Substitutions in a minibinder against a Planctomycetota ferric uptake regulation protein

The target is the ferric uptake regulation protein of a Planctomycetota bacterium.

Target sequence: MEKGHNEGPLRHREVAVTFAFDKERHRQGKGSEVEIFEAYLRQKGLKLTVPRRQLLELIFDDHSHFTADQLFDRCRERDVRISKATLYRTLAILTDCKLLSAHDFGGEAKYYEHVFGHEHHDHLVCLACRKIVEFQSPDIEKLQDQAAEELGFAPIHHSLAIFGVCAACAETAEGRKVIEEGQAGPTSVSD

Starting binder sequence: QTQEERDFEAFLEESREITEDVVEEVEEEYGDEIVEGRVRIELHIHREGGDVDYSMTLRINLTLQ

Backbone model:
């Protein structure tokens, strides 16, 4: 597919950027996440552009799970100028270098969480309201390790998600219906 | 080298990085259409009570076809 050239009359456009230097941020230096990401970008022949740096800082200031759309909304709230295309591309790179994990919790959108500097968690997902609750159980971790060893695996990492209905939704007619349909047998409940 | 000198050098380096990023974005967005591009950089240094503030204004004026 060929790109078309504009054959019309000459047009004029101004692009203007104002930047205020933050002495305190610069004196503190780069965080470990920034150093890891920048090194990974260099290996790929890419640069840590201002939008990518701002996005990284936004992500690592917050410990919640997020979708790409939620992150884009946060960018607008914080006046971080980034296109959706750049945001998706940056999330893919952050996942590839293992600064983020992406989870498919059965919806249409992936959920992301930063993993650098955090202890491992497993997830509970409410099928009624889609709320995500993190948990950690040493007994479950032991059973997972034992199962892997009994089958001759050297475990590297795992991901556990338990799907159910949260306490609040269980009190509603809608949530009780989800419980009843999910517990009726092996038949899948449609998304 | 004083702290003020280190701050100024850091300001210049970050200003250079931002300028390069913006120019690259302009080339990606308008590349085939650009007949002429002029880049103007203004550095603003403000001293008040022994504190120094730095800022930059970058303007790129494009003629497109």
């Amino acid at each position: 597919m060929e790109k078309g050239h504009n054959e019309g009359p000459l047009r004029h456009r101004e692009v203007a950027v104002t930047f205020a230097f933050d002495k305190e941020r610069h004196r503190q230096g780069k965080g470990s996440e920034v150093e890891i990401f920048e090194a990974y970008l260099r290996q790929k022949g890419l640069k840590l552009t201002v939008p990518r740096r701002q996005l990284l800082e936004l992500i690592f200031d917050d410990h919640s799970h997020f979708t790409a759309d939620q992150l884009f909304d946060r960018c607008r709230e914080r006046d971080v100028r980034i296109s959706k295309a750049t945001l998706y591309r940056t999330l893919a790179i952050l996942t590839d270098c293992k600064l983020l994990s992406a989870h498919d919790f059965g919806g249409e959108a992936k959920y992301y969480e930063h993993v650098f500097g955090h202890e491992h968690h497993d997830h509970l997902v409410c099928l009624a309201c889609r709320k995500i609750v993190e948990f950690q159980s040493p007994d479950i971790e032991k059973l997972q390790d034992q199962a892997a060893e009994e089958l001759g695996f050297a475990p590297i990492h795992h991901s556990l998600a338990i799907f159910g209905v949260c306490a609040a939704c269980a009190e509603t007619a809608e949530g009780r219906k989800v419980i009843e349909e999910g517990q009726a047998g092996p038949t899948s409940v449609s998304d | 080298q004083t702290q003020e000198e280190r701050d100024f050098e850091a300001f210049l380096e970050e200003s250079r990085e931002i300028t390069e990023d913006v120019v690259e974005e302009v080339e990606e967005e308008y590349g085939d259409e650009i007949v002429e591009g002029r880049v103007r950089i203004e550095l603003h240094i403000h001293r008040e009570g022994g504190d120094v503030d730095y800022s930059m204004t970058l303007r790129i004026n494009l003629t497109l076809q």

All structures here, and the direction of every change in binding, are computational predictions that no measurement has confirmed.

1. The mutant F11H, E25L, T57E comes out behind the starting design in the prediction. In the parent, the binder's helical Phe11 packs against target Phe19 and Phe21, whereas Glu25 only grazes target Pro51, and Thr57 grazes target Val17 and Thr18. The mutant cannot be placed reliably. A polar histidine in that aromatic cluster is a plausible cause, though the three substitutions cannot be separated.

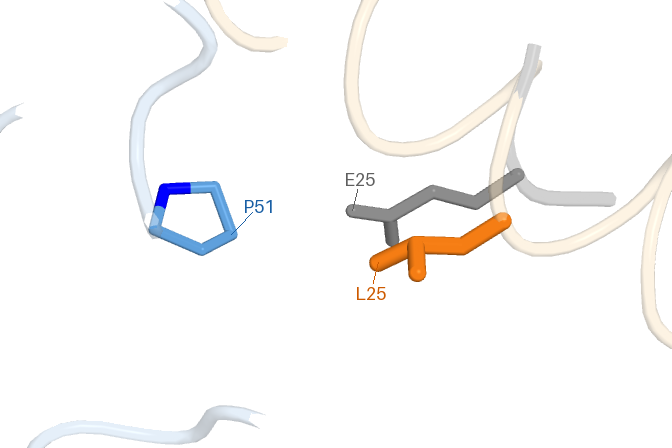
E25L near target Pro51, overlaid on the parent's pose, with the old side chain gray, the new one orange and target residues blue. These views use one predicted model apiece and draw its polar contacts as dashes; only those that persist from model to model count as bonds in the text.

2. A10G leaves predicted affinity about the same. The methyl group of binder Ala10 rests on target Phe21 and His26, which glycine hardly reaches, while binder Gln65 picks up target Glu7. The methyl seems to contribute little, and the parent stays.

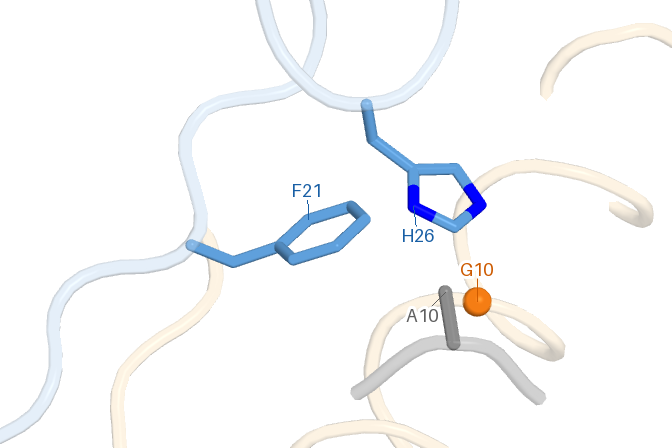
A10G beside target Phe21 and His26.

3. With T63F, the prediction is again level with the parent. Thr63, near the end of the binder's second strand, packs on target Leu10 and His12 and hydrogen-bonds to the histidine. Phenylalanine keeps the packing without the bond. Binder Asn61 now bonds to His12, and Val35 replaces Gln65 against Leu10. The exchanges appear to cancel, and the substitution is not kept.

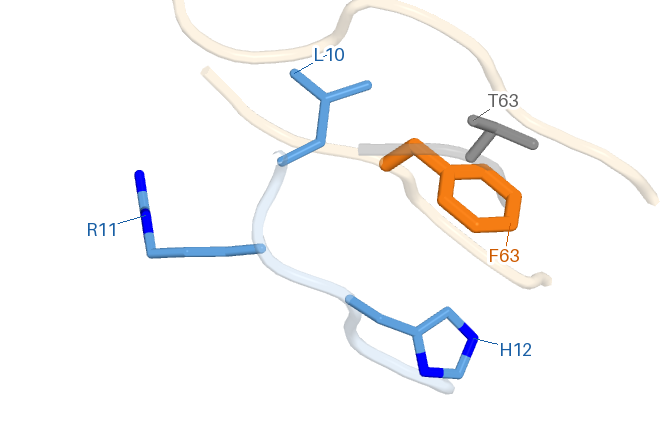
T63F with target Leu10, Arg11 and His12.

4. For D21V, E25V, L64K, predicted affinity is much lower. Binder Asp21 forms a salt bridge with target Lys47, touches Thr49 and hydrogen-bonds to the Val50 backbone. Valine can make neither polar interaction, and two added valines may weaken the helix. Binder Leu64 pairs with and packs on target Arg11, where lysine would bring like charges together. With no dependable model of the complex, any of these could be responsible.

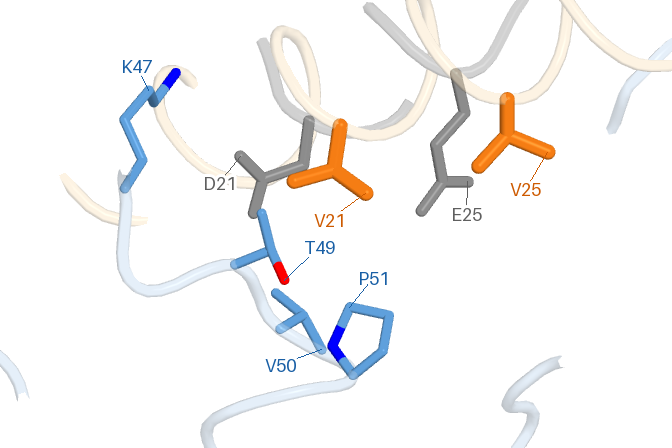
D21V and E25V overlaid on the parent's pose, near target Lys47, Thr49, Val50 and Pro51.

5. F11A, E24H, N61V falls behind in the prediction. Binder Glu24 has no lasting contact, and Asn61 only brushes target Arg13 and Glu14. The mutant has no trustworthy pose, but the obvious suspect is the loss of the binder's Phe11 ring, since alanine cannot fill its space against target Phe19 and Phe21.

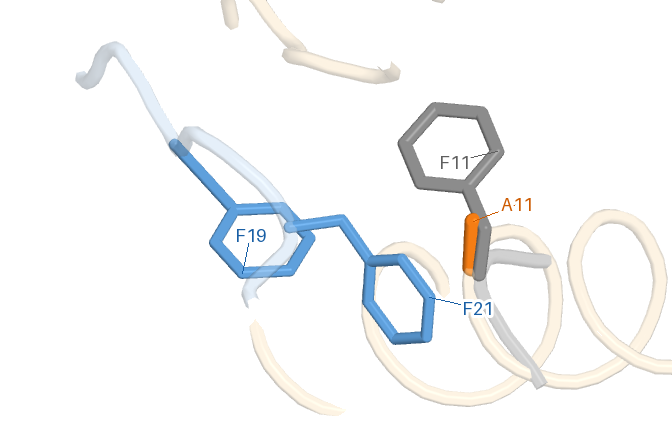
F11A overlaid on the parent's pose, facing target Phe19 and Phe21.

6. E14A makes no appreciable difference to predicted affinity. Binder Glu14 lies against target Phe19 without forming a salt bridge, and alanine touches both Phe19 and target Phe21. The carboxylate is apparently dispensable, and the parent is unchanged.

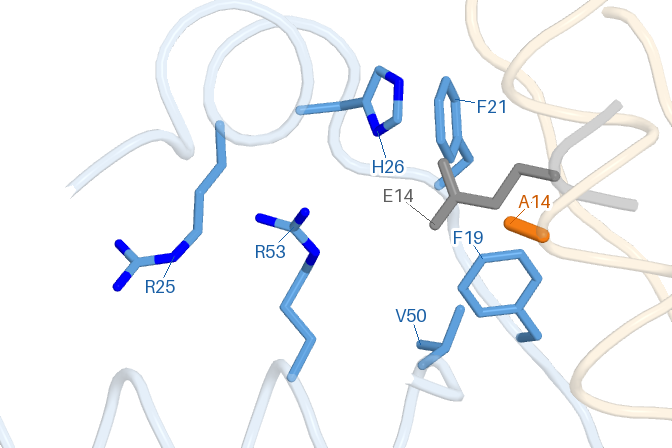
E14A among target residues including Phe19, Phe21 and His26.

7. The mutant E14K, D21F, E25Q, V52R comes out ahead in the prediction and becomes the parent. Where glutamate met only target Phe19, binder Lys14 runs along Phe19, Phe21 and His26, hydrogen-bonds to the backbone of Lys30 and Gly31, and pairs with Glu35. That suits a long aliphatic chain with a charged tip. Binder residue 21 leaves target Lys47, Thr49 and Val50 and, as phenylalanine, settles on the largely nonpolar Ile36, Tyr40 and Cys97. Binder Gln25 also meets Tyr40, while Arg52 keeps valine's backbone bond to target Lys23.

Binder Glu17 gains a hydrogen bond to target Ser32, and binder Glu28 and Glu29 gain salt bridges to target Lys98 and Lys44. The helix thus engages a different surface, although no single substitution can be credited.

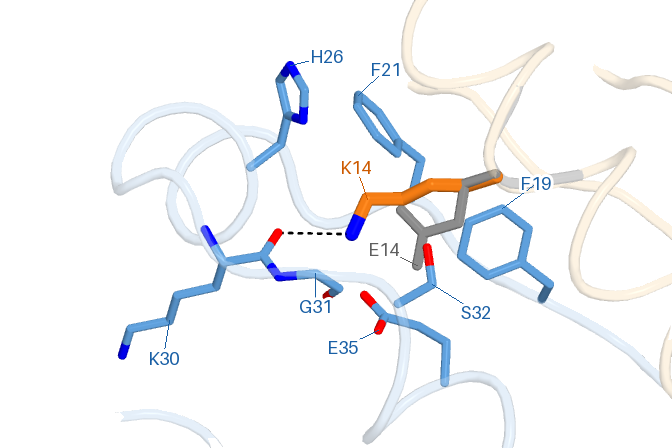
E14K with the old binder overlaid on the new pose, near target Phe19, Phe21, His26, Lys30, Gly31 and Glu35.

8. V26A, E33I, D53E, S55R drops far behind the new parent in the prediction. Alanine shortens binder Val26, which packs on target Val15, and isoleucine cannot replace the salt bridge from binder Glu33 to target Arg11. Binder Asp53 only skims target Lys23, as Ser55 does Phe19 and Ala20. The helix losses therefore look the likelier cause, but the mutant's placement is too uncertain to tell.

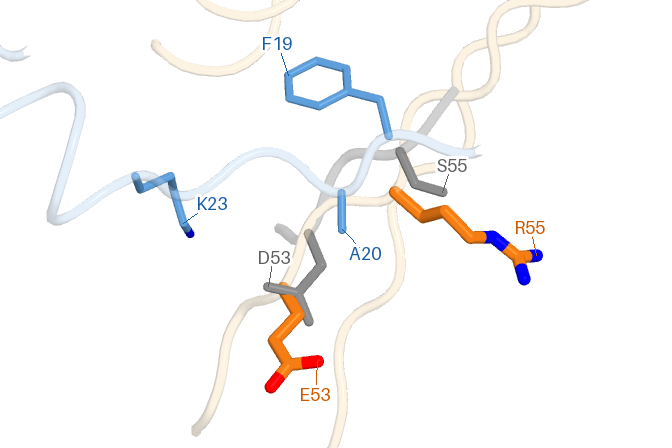
D53E and S55R overlaid on the parent's pose, beside target Phe19, Ala20 and Lys23.

9. T63F, made on this parent, gives lower predicted affinity. The ring again covers target Leu10 and His12 at the cost of threonine's hydrogen bond, this time with no new bond from binder Asn61. Binder Ile18 gains target Ser32 and Ile36, and binder Phe21 gains target Phe116. However, the binder loses its Glu17 bond to Ser32, its Asp51 salt bridge to Lys23 and its Leu62 packing on Arg13. Those losses may outweigh the added packing.

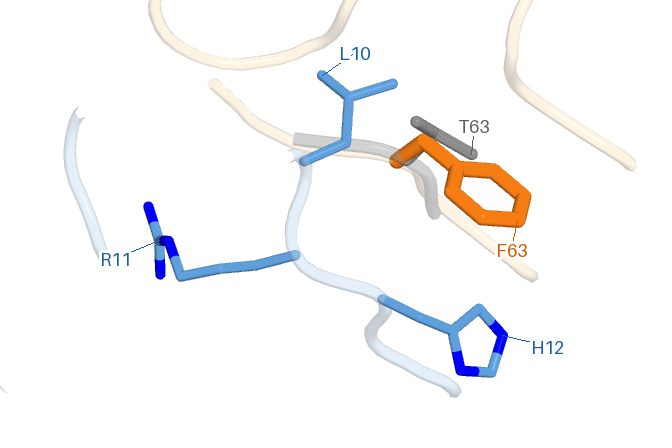
T63F against target Leu10, Arg11 and His12.

10. Predicted affinity is much lower for D7N, F11L, R52Q, which yields no convincing complex. Asparagine removes the charge that pairs binder Asp7 with target Arg27, and leucine offers target Phe19 and Phe21 no aromatic face. Binder residue 52 bonds to target Lys23 through its backbone, so its side chain probably matters less. Each replacement of binder Phe11 so far accompanies a loss, though always alongside other substitutions.

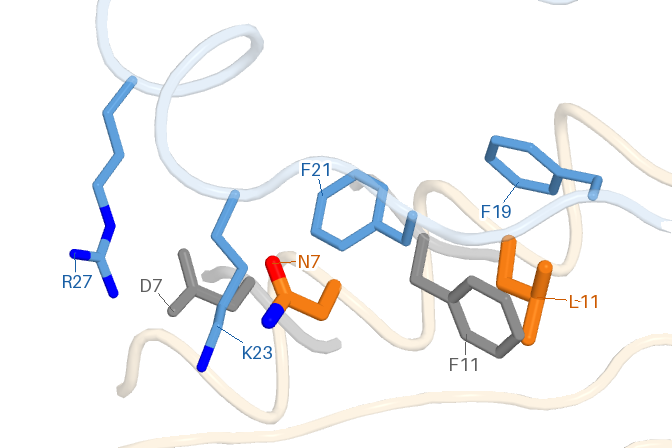
D7N and F11L overlaid on the parent's pose, with target Phe19, Phe21, Lys23 and Arg27.

11. I18A alone comes out far behind in the prediction. Binder Ile18 packs on target Phe19, and with alanine there the binding mode becomes uncertain. Lost hydrophobic bulk could matter in this particular parent, but there are no reliable new contacts to test that idea.

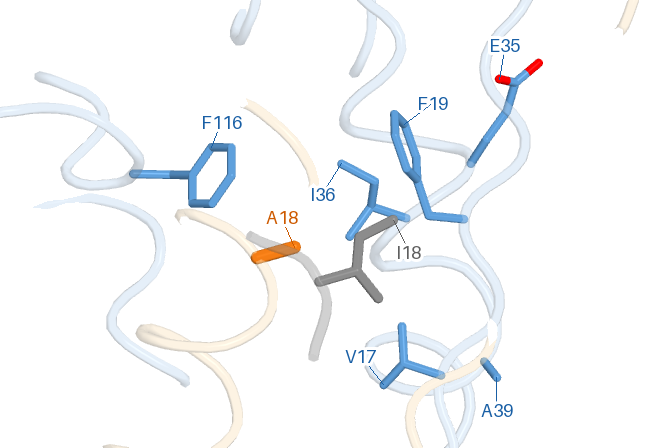
I18A among target residues including Val17, Phe19 and Ile36.

12. The combination I18A, V22T, T63F has higher predicted affinity and takes over as parent. Binder Ala18 retains target Phe19 and adds Ile36. Thr22 only brushes target Val15 and Val17, where valine packed on Val17, and Phe63 keeps threonine's contact with target Leu10 and His12 without its hydrogen bond. Binder Phe21 extends to target Leu99 and Phe116, and Gln25 bonds to the Cys97 backbone. The binder gives up the Lys14 bond to Gly31 and the packing of Met56 on Phe19 and Leu62 on Arg13.

I18A and T63F each fared worse alone on the same parent, so bulk at binder position 18 is not a general requirement. The substitutions may together let the helix seat differently, but V22T is not tested by itself and the contacts do not fully explain the reversal.

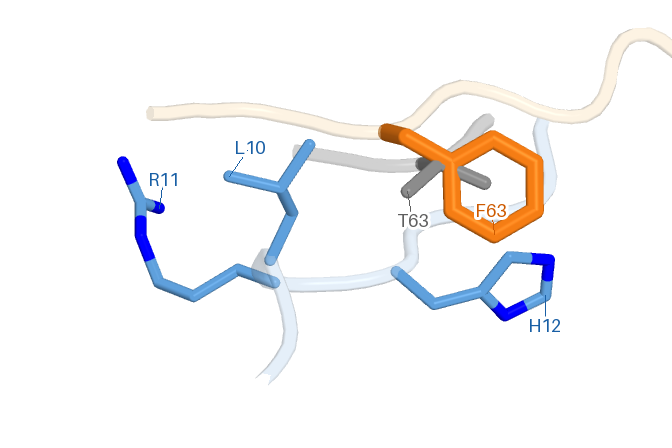
T63F alongside target Leu10, Arg11 and His12.

13. R6M, D7E, L62E lands far behind in the prediction, without a well-defined pose. Binder Arg6 scarcely touches target His26. Glutamate at 7 keeps aspartate's charge, but its extra length may misalign the salt bridge to target Arg27. Binder Leu62 pairs through its backbone with target Arg13, and a charge there could disturb the strand's nonpolar face. Which substitution matters is unresolved.

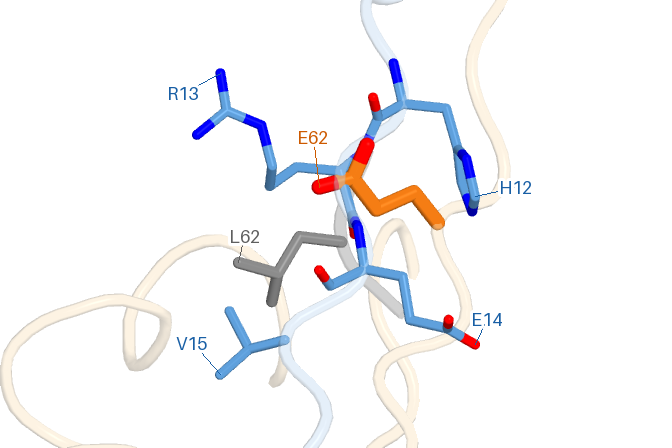
L62E overlaid on the parent's pose, opposite target His12, Arg13, Glu14 and Val15.

14. With K14E, A18L, F21D, T22V, predicted affinity is far lower, and no credible complex emerges. Glutamate cannot donate binder Lys14's hydrogen bond to the target Lys30 backbone. Aspartate puts a charge where binder Phe21 lies among target Ile36, Tyr40, Cys97, Leu99 and Phe116. Leucine at 18 might crowd target Phe19 and Ile36, while valine at 22 restores an earlier residue. Undoing the contacts at 14 and 21 is the most natural reading, though neither is isolated.

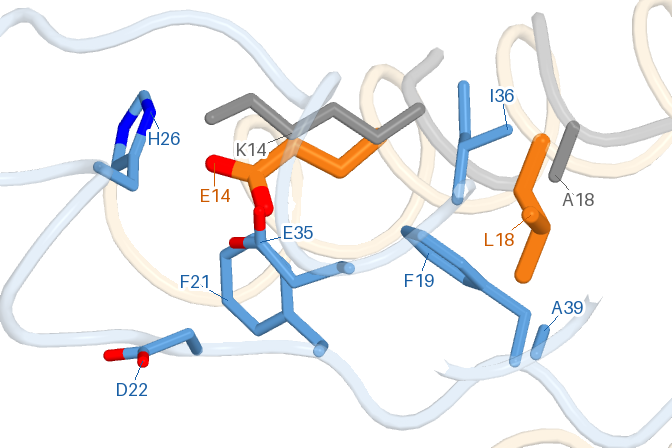
K14E and A18L overlaid on the parent's pose, near target Phe19, Phe21, His26, Glu35 and Ile36.

15. A10G on this parent comes out ahead in the prediction and is carried forward. As before, glycine gives up most of alanine's contact with target Phe21 and His26. Now, however, binder Lys14 hydrogen-bonds to His26, Met56 regains target Phe19 and Asn61 packs on target His12, while Thr57 loses a bond to target Thr18. Removing the methyl may let His26 approach the lysine, which would fit the lack of benefit when binder residue 14 was glutamate.

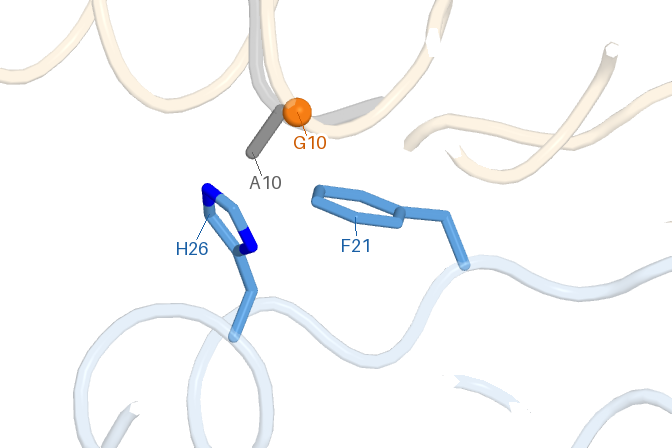
A10G next to target Phe21 and His26.

16. Q3P, R6M, E33D, F63L has much lower predicted affinity and cannot be positioned with confidence. Proline removes the binder glutamine that packs on target Arg27, while Arg6 has little contact to lose. Aspartate may be too short for binder Glu33's salt bridge to target Arg11, and leucine offers target Leu10 and His12 less surface than binder Phe63. These possibilities cannot be told apart.

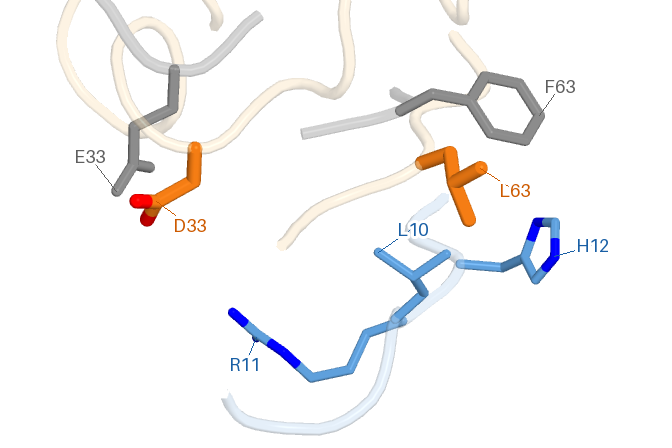
F63L and E33D near target Leu10, Arg11 and His12.

17. L58W, L62S, Q65H comes out far behind in the prediction. Binder Leu58, Leu62 and Gln65 make backbone hydrogen bonds to target Val17, Arg13 and Arg11, respectively. The new residues could in principle keep these, but tryptophan may crowd the paired strands, and serine would give up most of leucine's packing on Arg13. Without a reliable pose, this remains conjecture.

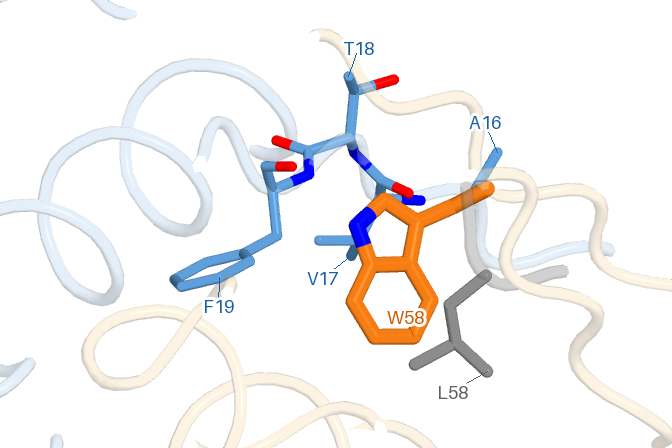
L58W overlaid on the parent's pose, across from target Ala16, Val17, Thr18 and Phe19.

The best design is mutant 15, which carries A10G, E14K, I18A, D21F, V22T, E25Q, V52R and T63F. Its interface is modelled with confidence, and its predicted affinity is far higher than that of the starting design.

Final binder sequence: QTQEERDFEGFLEKSREATEFTVEQVEEEYGDEIVEGRVRIELHIHREGGDRDYSMTLRINLFLQ

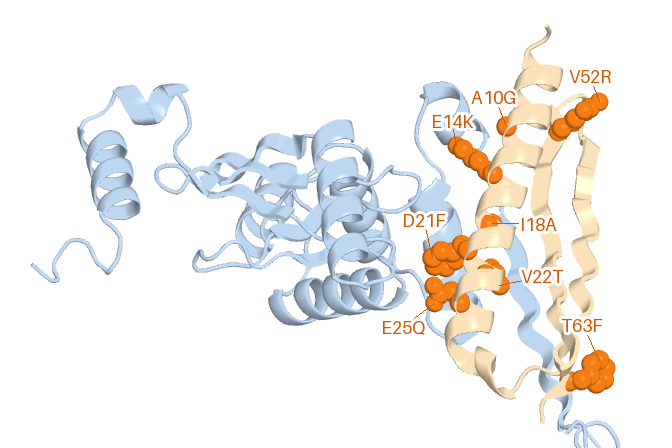
The final complex, with the target pale blue, the binder pale orange and the side chains that differ from the start as orange spheres.

The predictions favor a binder whose strand pairs with target residues 11 to 21 through the backbone of binder Tyr54, Met56, Leu58, Ile60, Leu62 and Leu64, all largely nonpolar. On the binder helix, they favor an aromatic at 11 against target Phe21, a lysine at 14 reaching His26 and the Lys30 backbone, and an aromatic at 21 for the patch around Ile36, Tyr40 and Phe116, with Gln25 bonding to Cys97. Around these, acidic binder residues 7, 28, 29, 33 and 51 meet target Arg27, Lys98, Lys44, Arg11 and Lys23.

Glycine at binder position 10, alanine at 18 and phenylalanine at 63 are favored only with the right partners. The predictions argue against replacing the aromatics at 11 and 21, altering the acids at 7 and 33, or putting polar or oversized residues on the strand's leucine face, although those warnings rest on mutants with several substitutions at once.